Q: The target is a carrier domain-containing protein from Planctomycetia.

Target sequence: MRTTDELLEALGNVVRQTFPDRDFPDSVDLDTRAFGDLGLASIDLVVLAERLDAHFGRRLPFGVFLKGLRDRGAEDLSLGDLVAFLQQHAG

Starting minibinder: SLRREYDDLLARLDPVLSGEAADDDAARREIIDILDDLAGVLRRAREDDPDMFREIGPRIKFLVRFIKQMFDGEDQEPLDRIRREVEALLAQ

Co-folded model of the target and the binder:
Amino acid sequence: MRTTDELLEALGNVVRQTFPDRDFPDSVDLDTRAFGDLGLASIDLVVLAERLDAHFGRRLPFGVFLKGLRDRGAEDLSLGDLVAFLQQHAG
Amino acid sequence: SLRREYDDLLARLDPVLSGEAADDDAARREIIDILDDLAGVLRRAREDDPDMFREIGPRIKFLVRFIKQMFDGEDQEPLDRIRREVEALLAQ
């Protein structure tokens, strides 16, 4: 079972590996915003989802996750939201 | 170029994914149109640019699956048609 800290570290590493040309903070926390702080676009989340599937070796339901955000009218998401999603689905 | 066409389709997709369209049906139809065009780009890449084909093929396959998840409660047949086309291209 992975801890919140382990998932956050993995997520940060995957983000930097996925977008190596971008200038991301050296460290991130659960309150870091994907759009507002990291400057990601929605299509970047799809690319990131692909890399997270590969990292965890399973088909994670990211499409359901994003649809839920859209349905709630959420304007951004935190890395904490992603970690909670990963905790629930990646094990 | 084929690469520019691919990049333009992804750029067209981004605001539909992030924005609240006039309604979900309009967003869904636009996304399906974009995915259909992406499958066409993949088909031409297989013939014209094998390196591009190998690069974008898995991405397009993943994208179709992602969109099917987004619209799981809706009629899946348009997306299943595109999925089958993409899978057939990749199997060759």
């Amino acid at each position: 079972m992975r801890t919140t800290d382990e998932l956050l570290e993995a997520l940060g590493n995957v983000v930097r590996q996925t977008f190596p040309d971008r200038d991301f903070p050296d460290s991130v926390d659960l309150d870091t915003r994907a759009f507002g702080d990291l400057g990601l676009a929605s299509i970047d989340l799809v690319v990131l989802a692909e890399r997270l599937d590969a990292h965890f070796g399973r088909r994670l339901p990211f499409g359901v996750f994003l649809k839920g955000l859209r349905d709630r009218g959420a304007e951004d998401l935190s890395l904490g939201d992603l970690v909670a999603f990963l905790q629930q689905h990646a094990g | 170029s084929l690469r520019r066409e691919y990049d333009d389709l992804l750029a067209r997709l981004d605001p539909v994914l992030s924005g609240e369209a006039a309604d979900d049906d309009a967003a869904r139809r636009e996304i399906i149109d974009i995915l259909d065009d992406l499958a066409g780009v993949l088909r031409r890449a297989r013939e014209d640019d094998p390196d591009m084909f190998r690069e974008i093929g898995p991405r397009i396959k993943f994208l179709v699956r992602f969109i099917k998840q987004m619209f799981d409660g809706e009629d899946q047949e348009p997306l299943d048609r595109i999925r089958r086309e993409v899978e057939a291209l990749l199997a060759q």

A: All structures and binding effects discussed here come from computation, not from measurement.

Q: What does D14N+Q69E+M70P do to the binder?

A: It ranks far lower, with no reliable bound arrangement. In the starting binder, D14 hydrogen-bonds to the backbone of target S42 and I43, Q69 does so at target F62 and G63, and M70 rests on target G63 and L66. Proline may disrupt the end of the binder's third helix, but this variant cannot separate the replacements.

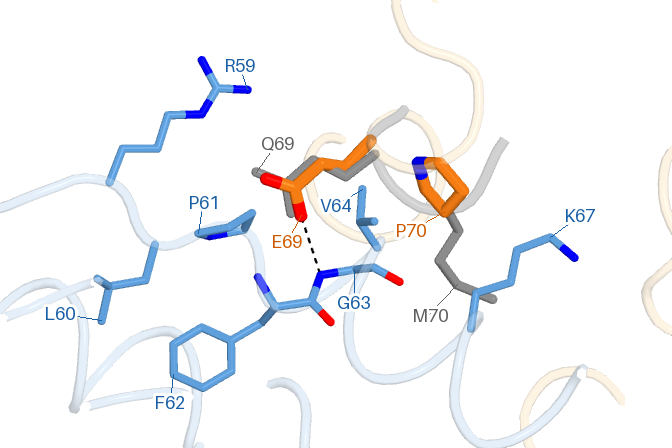
Binder Q69E+M70P near target R59 to V64 and K67, with old side chains gray, new ones orange and target residues blue. In every panel, a dashed line is a polar contact in that particular model; some don't hold up in repeat predictions, and the text doesn't count them.

Q: And D14N alone?

A: It is predicted to be harmless, with no real gain. Binder N14 keeps the backbone hydrogen bonds to target S42 and I43, so the negative charge seems dispensable. The starting design remains the parent sequence.

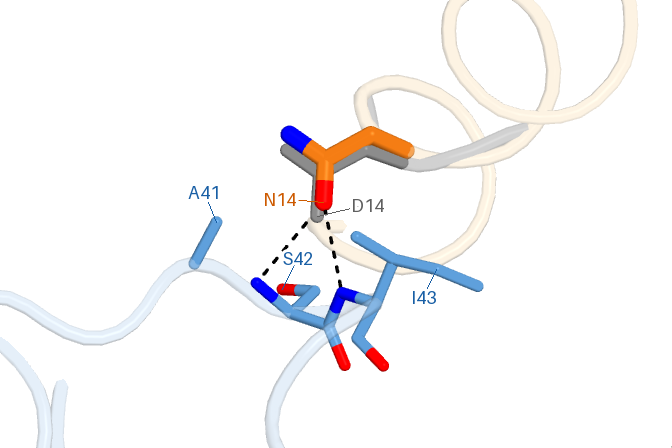
Binder D14N beside target A41, S42 and I43.

Q: What about M70G?

A: Binding is predicted to be much worse. The binder's methionine covers target G63 and L66, whereas glycine only grazes target K67. Losing that nonpolar cover probably hurts, and glycine may also loosen the helix.

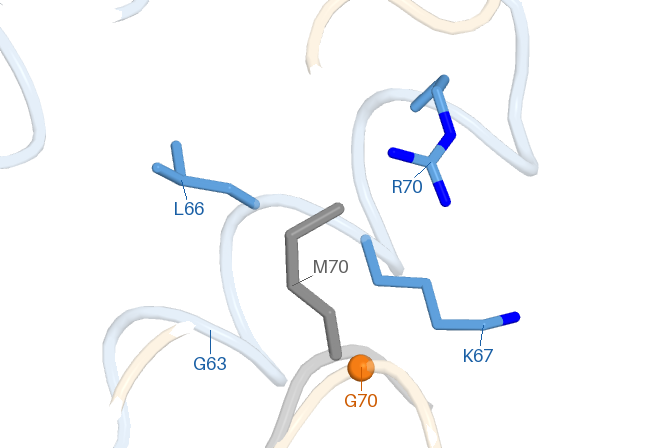
Binder M70G with target G63, L66, K67 and R70.

Q: How does E20V+D24E+K61R fare?

A: It ranks higher and becomes the parent sequence. Binder E20 has no lasting contact, but V20 lies against target K67 and R70, whose long side chains offer nonpolar surface below their charged tips. Binder A21 now meets target R70 too. Binder E24 keeps the salt bridge to target K67 and packs against it, but lacks the bridge D24 makes to target R70. Binder position 61 stays off the interface. The new packing plausibly helps, though no single replacement can yet take the credit.

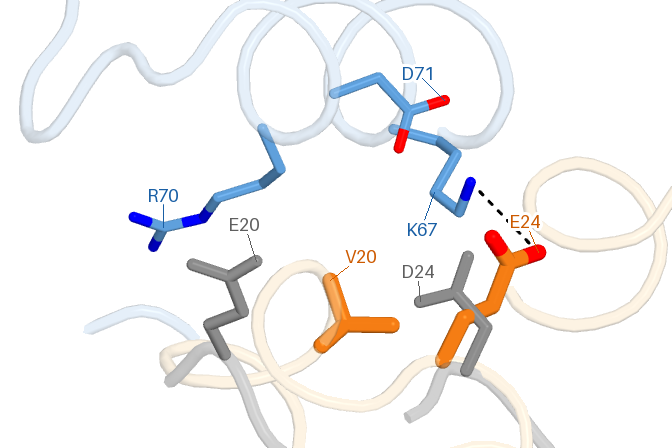
Binder E20V+D24E facing target K67, R70 and D71.

Q: What follows from D14Q+F62S+M70F?

A: This variant is expected to be a far weaker binder, and it sits differently on the target. Binder Q14 loses the backbone hydrogen bonds. Binder S62 hydrogen-bonds to target E50 but gives up the ring's packing on target V46, A49 and E50. Binder F70 touches target G63 but no longer K67. Any of these losses could matter.

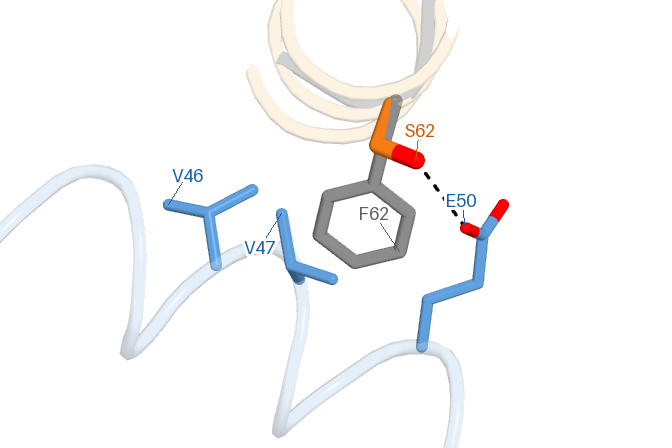
Binder F62S near target V46, V47 and E50, with the old binder laid onto the new pose.

Q: What is the effect of V20L+F66G?

A: The pair is predicted to weaken binding greatly, and the binder shifts. Binder F66 fills a largely nonpolar patch formed by target V46, A49, F62, G63 and L66, which glycine leaves empty. Binder L20 also loses valine's hold on target K67 and R70. Removing the ring is the likelier cause, but that is an inference.

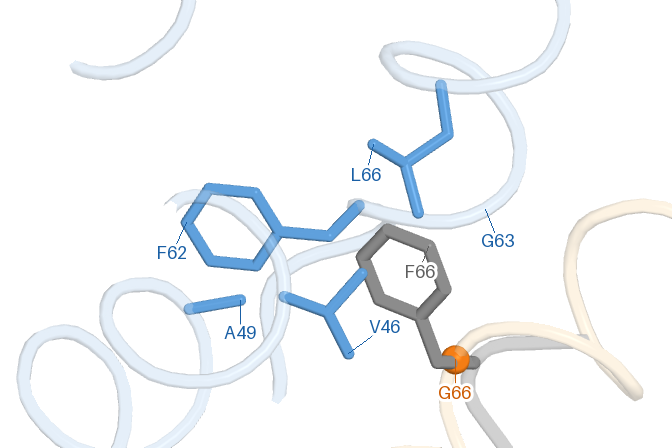
Binder F66G over target V46, A49, F62, G63 and L66.

Q: And A21S+F62A+L63M?

A: It ranks much lower. Binder A62 still touches target E50 but no longer reaches V46 or A49, and binder S21 only brushes target R70. Binder M63 finds target I43, where leucine skims target V46, but this apparently cannot make up for the lost packing.

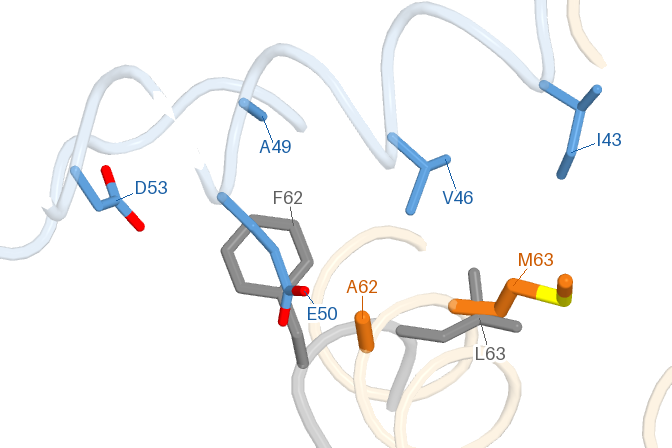
Binder F62A+L63M with target I43, V46, A49, E50 and D53.

Q: How does R59E+L63I+Q69H compare with the parent sequence?

A: It is predicted to bind far worse, and no dependable complex emerges. Binder R59 forms a salt bridge with target E50, so glutamate there could bring repulsion. Histidine may not reproduce binder Q69's hydrogen bonds to the target backbone, and isoleucine changes the shape of binder position 63, near target V46. These remain possibilities only.

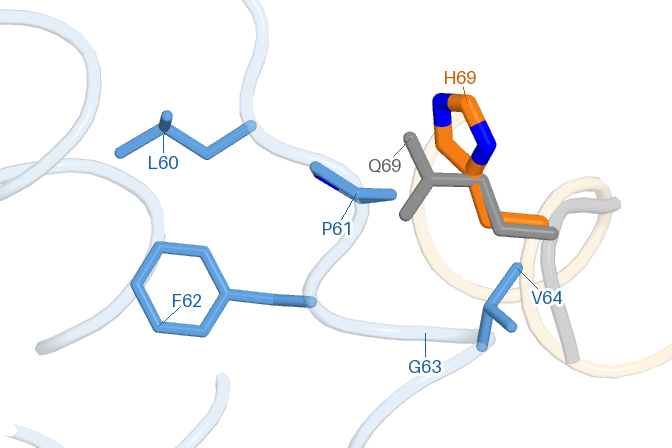
Binder Q69H near target L60 to V64, with the variant laid onto the earlier design's pose.

Q: What about R59K+Q69Y+M70A?

A: This combination is predicted to be very harmful, again leaving the binder's placement uncertain. Lysine keeps the charge at binder position 59, but tyrosine is much bulkier than binder Q69, and alanine removes most of binder M70, which lies on target G63 and K67. The latter echoes M70G, though the blame cannot be divided.

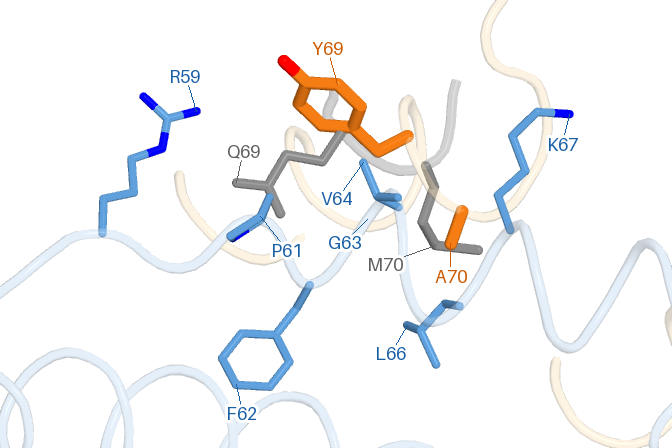
Binder Q69Y+M70A with target R59, P61 to V64, L66 and K67.

Q: What does I31A+G73D do?

A: It is predicted to strengthen binding and becomes the parent sequence. Neither binder position, one in the second helix and one in a loop, holds a steady target contact before or after. Elsewhere, binder L17 gains a backbone hydrogen bond with target R70, while binder S18 loses its bond to target S42 and binder F66 leaves target A49. These small changes do not explain the gain.

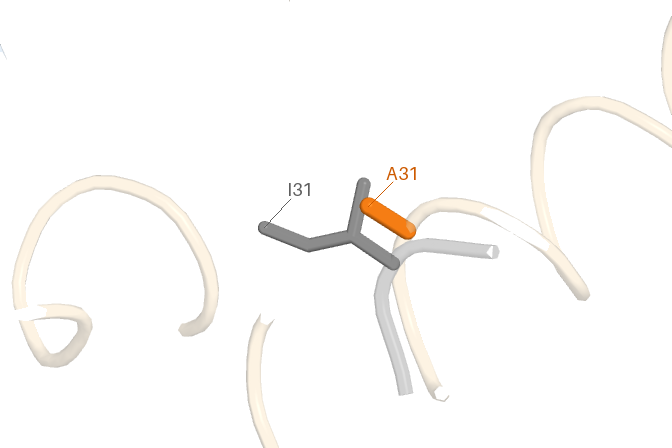
Binder I31A, with no target residue close enough to draw.

Q: What happens with V20E, which restores the starting residue?

A: It ranks lower. Glutamate makes no lasting contact where the binder's valine packs against target K67 and R70, and binder A21 and E24 lose contacts with the same pair. This isolates the value of binder V20 and suggests that nonpolar packing serves better here than an opposite charge.

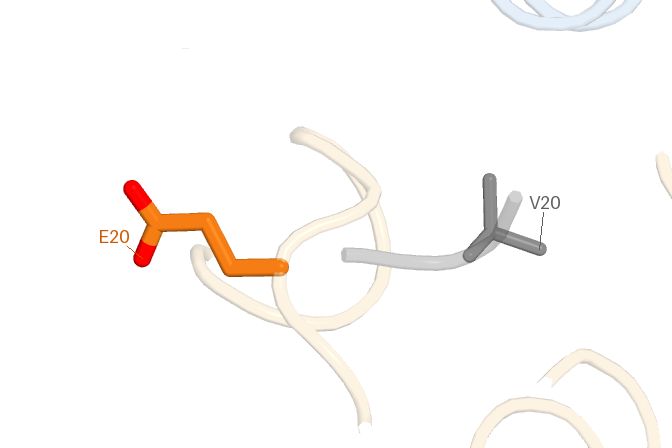
Binder V20E, with the old binder laid onto the new pose and no target residue close enough to draw.

Q: And S18K+F66M+M70L?

A: Predicted binding is about unchanged, and the parent sequence stays. Binder M66 keeps target V46 and L66, though not target F62 and G63. Binder L70 packs against target L66 and K67 and adds a backbone hydrogen bond with target R70. Binder K18 reaches target F35 and S42, where serine makes little contact. Other sizeable nonpolar side chains thus seem workable at binder positions 66 and 70, although gains may be masking losses.

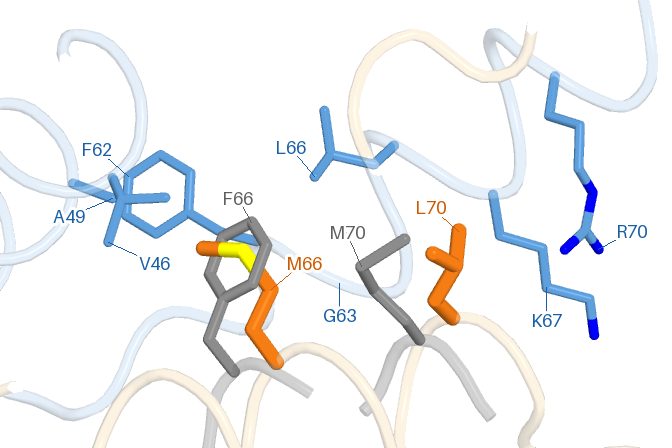
Binder F66M+M70L with target V46, A49, F62, G63, L66, K67 and R70.

Q: How does F62V fare?

A: A much weaker binder is expected. The binder's phenylalanine spans V46, A49, E50 and D53 along a target helix, while valine reaches only V46 and E50. Binder D14 and L17 also lose contacts with target I43. Being nonpolar is apparently not enough here: the ring's reach seems to matter, which fits the earlier serine and alanine variants.

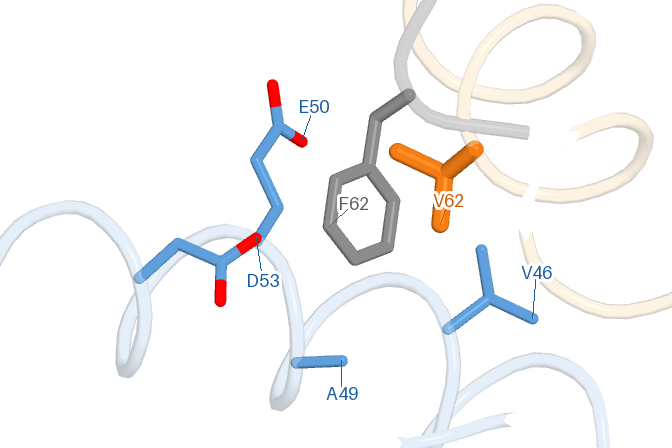
Binder F62V against target V46, A49, E50 and D53.

Q: What comes of S18D+Q69E?

A: It ranks about level and is not carried forward. Binder D18 gains a hydrogen bond to target S42 and a salt bridge to target R70, with no net benefit. Binder E69 keeps glutamine's packing on target P61 and G63 and its backbone hydrogen bonds to target F62 and G63. With D14N and Q69E both appearing tolerable, M70P becomes the main suspect in the first variant.

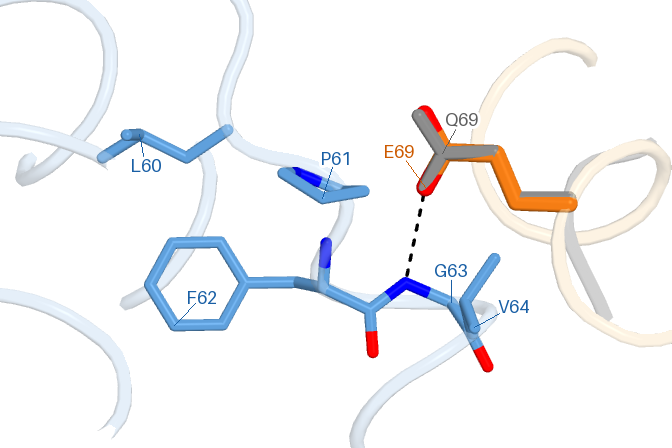
Binder Q69E beside target L60 to V64.

Q: What about R59L in the binder?

A: It is predicted to bind worse. Leucine keeps arginine's contact with target V47 but loses both the packing and the salt bridge with target E50. Binder V20 also slips off target K67 and R70. Target E50 probably needs a polar partner here.

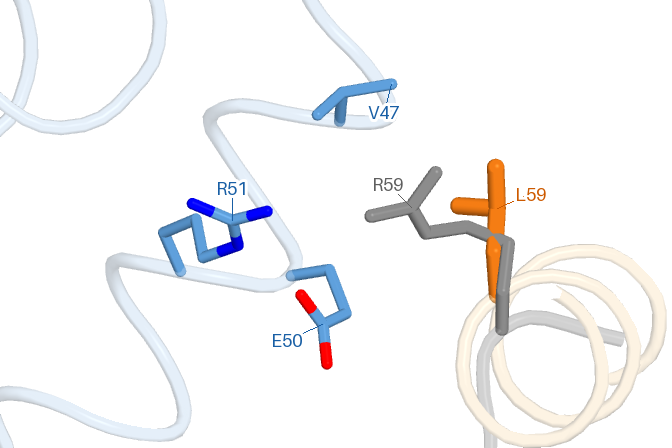
Binder R59L near target V47, E50 and R51.

Q: And L17E?

A: It ranks far lower. Binder L17 nestles against target S42, I43 and L66, whereas glutamate only skims S42. The binder moves, and its D14 loses the hydrogen bonds to the target backbone. A charge is probably ill suited to this mostly nonpolar spot.

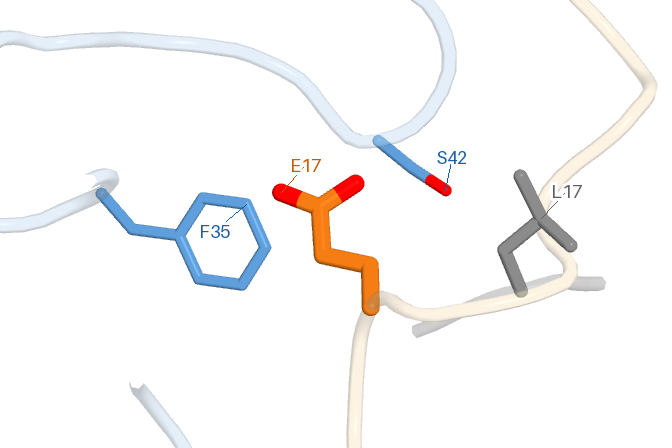
Binder L17E near target F35 and S42, with the old binder laid onto the new pose.

Q: What does R59H do in the binder?

A: It is predicted to be helpful and becomes the parent sequence. Histidine packs against target E50 and hydrogen-bonds to it, replacing the salt bridge, while the contact with target V47 goes. Set beside leucine, this suggests that a polar link to target E50 matters but a full positive charge is unnecessary. The contacts do not settle why histidine outranks arginine.

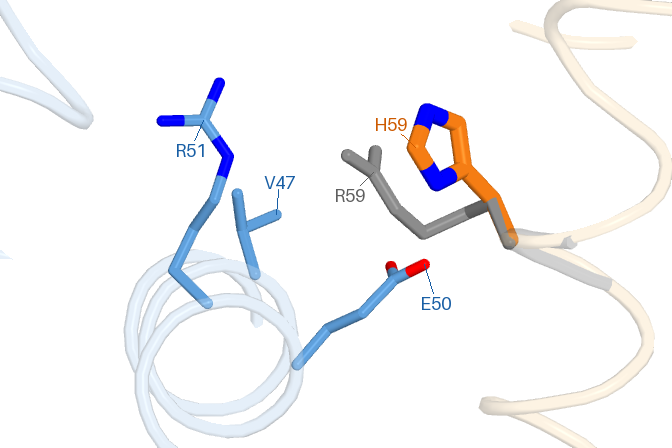
Binder R59H near target V47, E50 and R51.

Q: How does V20E fare in this parent sequence?

A: It is predicted to weaken binding here too. The binder's glutamate has no steady partner, valine's packing on target K67 and R70 disappears, and binder A21 and E24 lose their packing as well. Valine seems to help hold this whole stretch against the target.

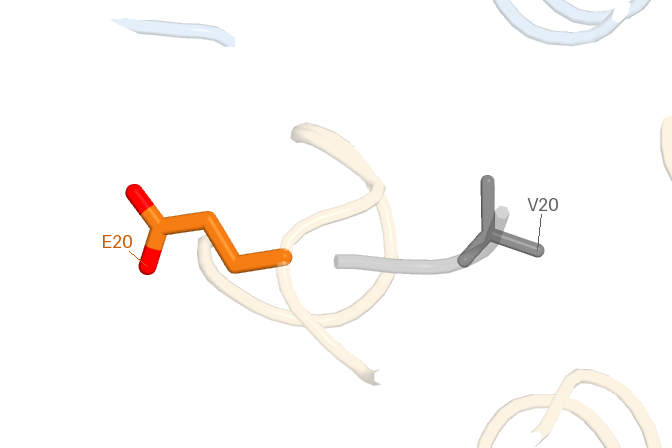
Binder V20E, with the old binder laid onto the new pose and no target residue near enough to show.

Q: Which design is best overall?

A: The one carrying E20V+D24E+I31A+R59H+K61R+G73D, which is predicted to bind far better than the start and has a confidently modelled interface.

Final sequence: SLRREYDDLLARLDPVLSGVAADEDAARREAIDILDDLAGVLRRAREDDPDMFREIGPHIRFLVRFIKQMFDDEDQEPLDRIRREVEALLAQ

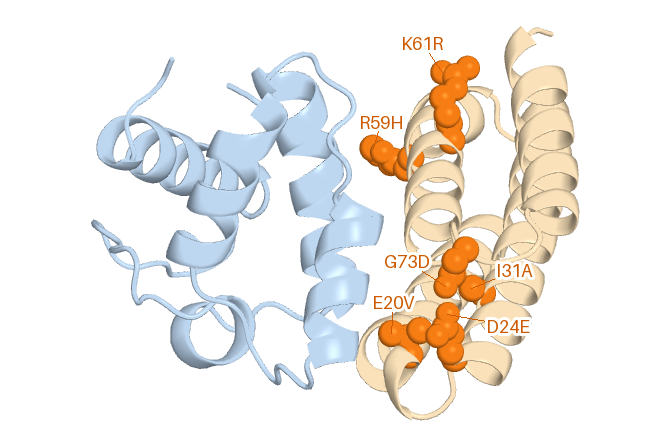
The whole final complex, with the target pale blue, the binder pale orange and side chains that differ from the start as orange spheres.

Q: What does this target want from a binder?

A: The predictions favor nonpolar packing from the binder's first and third helices, edged with hydrogen bonds. They favor leucine at binder position 17 against target S42, I43 and L66, valine at 20 against target K67 and R70, and phenylalanine at 62 across target V46, A49, E50 and D53. Binder positions 66 and 70 suit sizeable nonpolar residues near target G63, L66 and K67: phenylalanine and methionine respectively, or possibly methionine and leucine.

For polar contacts, they favor aspartate or asparagine at binder position 14 and glutamine or possibly glutamate at 69, both bonding to the target backbone, with histidine at 59 facing target E50. Salt bridges from binder E24 to target K67 and binder R65 to target D53 are present, but neither is tested alone.

The predictions argue against glutamate at binder positions 17 and 20, leucine at 59, a smaller side chain at 62 and glycine at 70. Glycine at 66 and proline or alanine at 70 also look risky, though they appear only in combination with other replacements.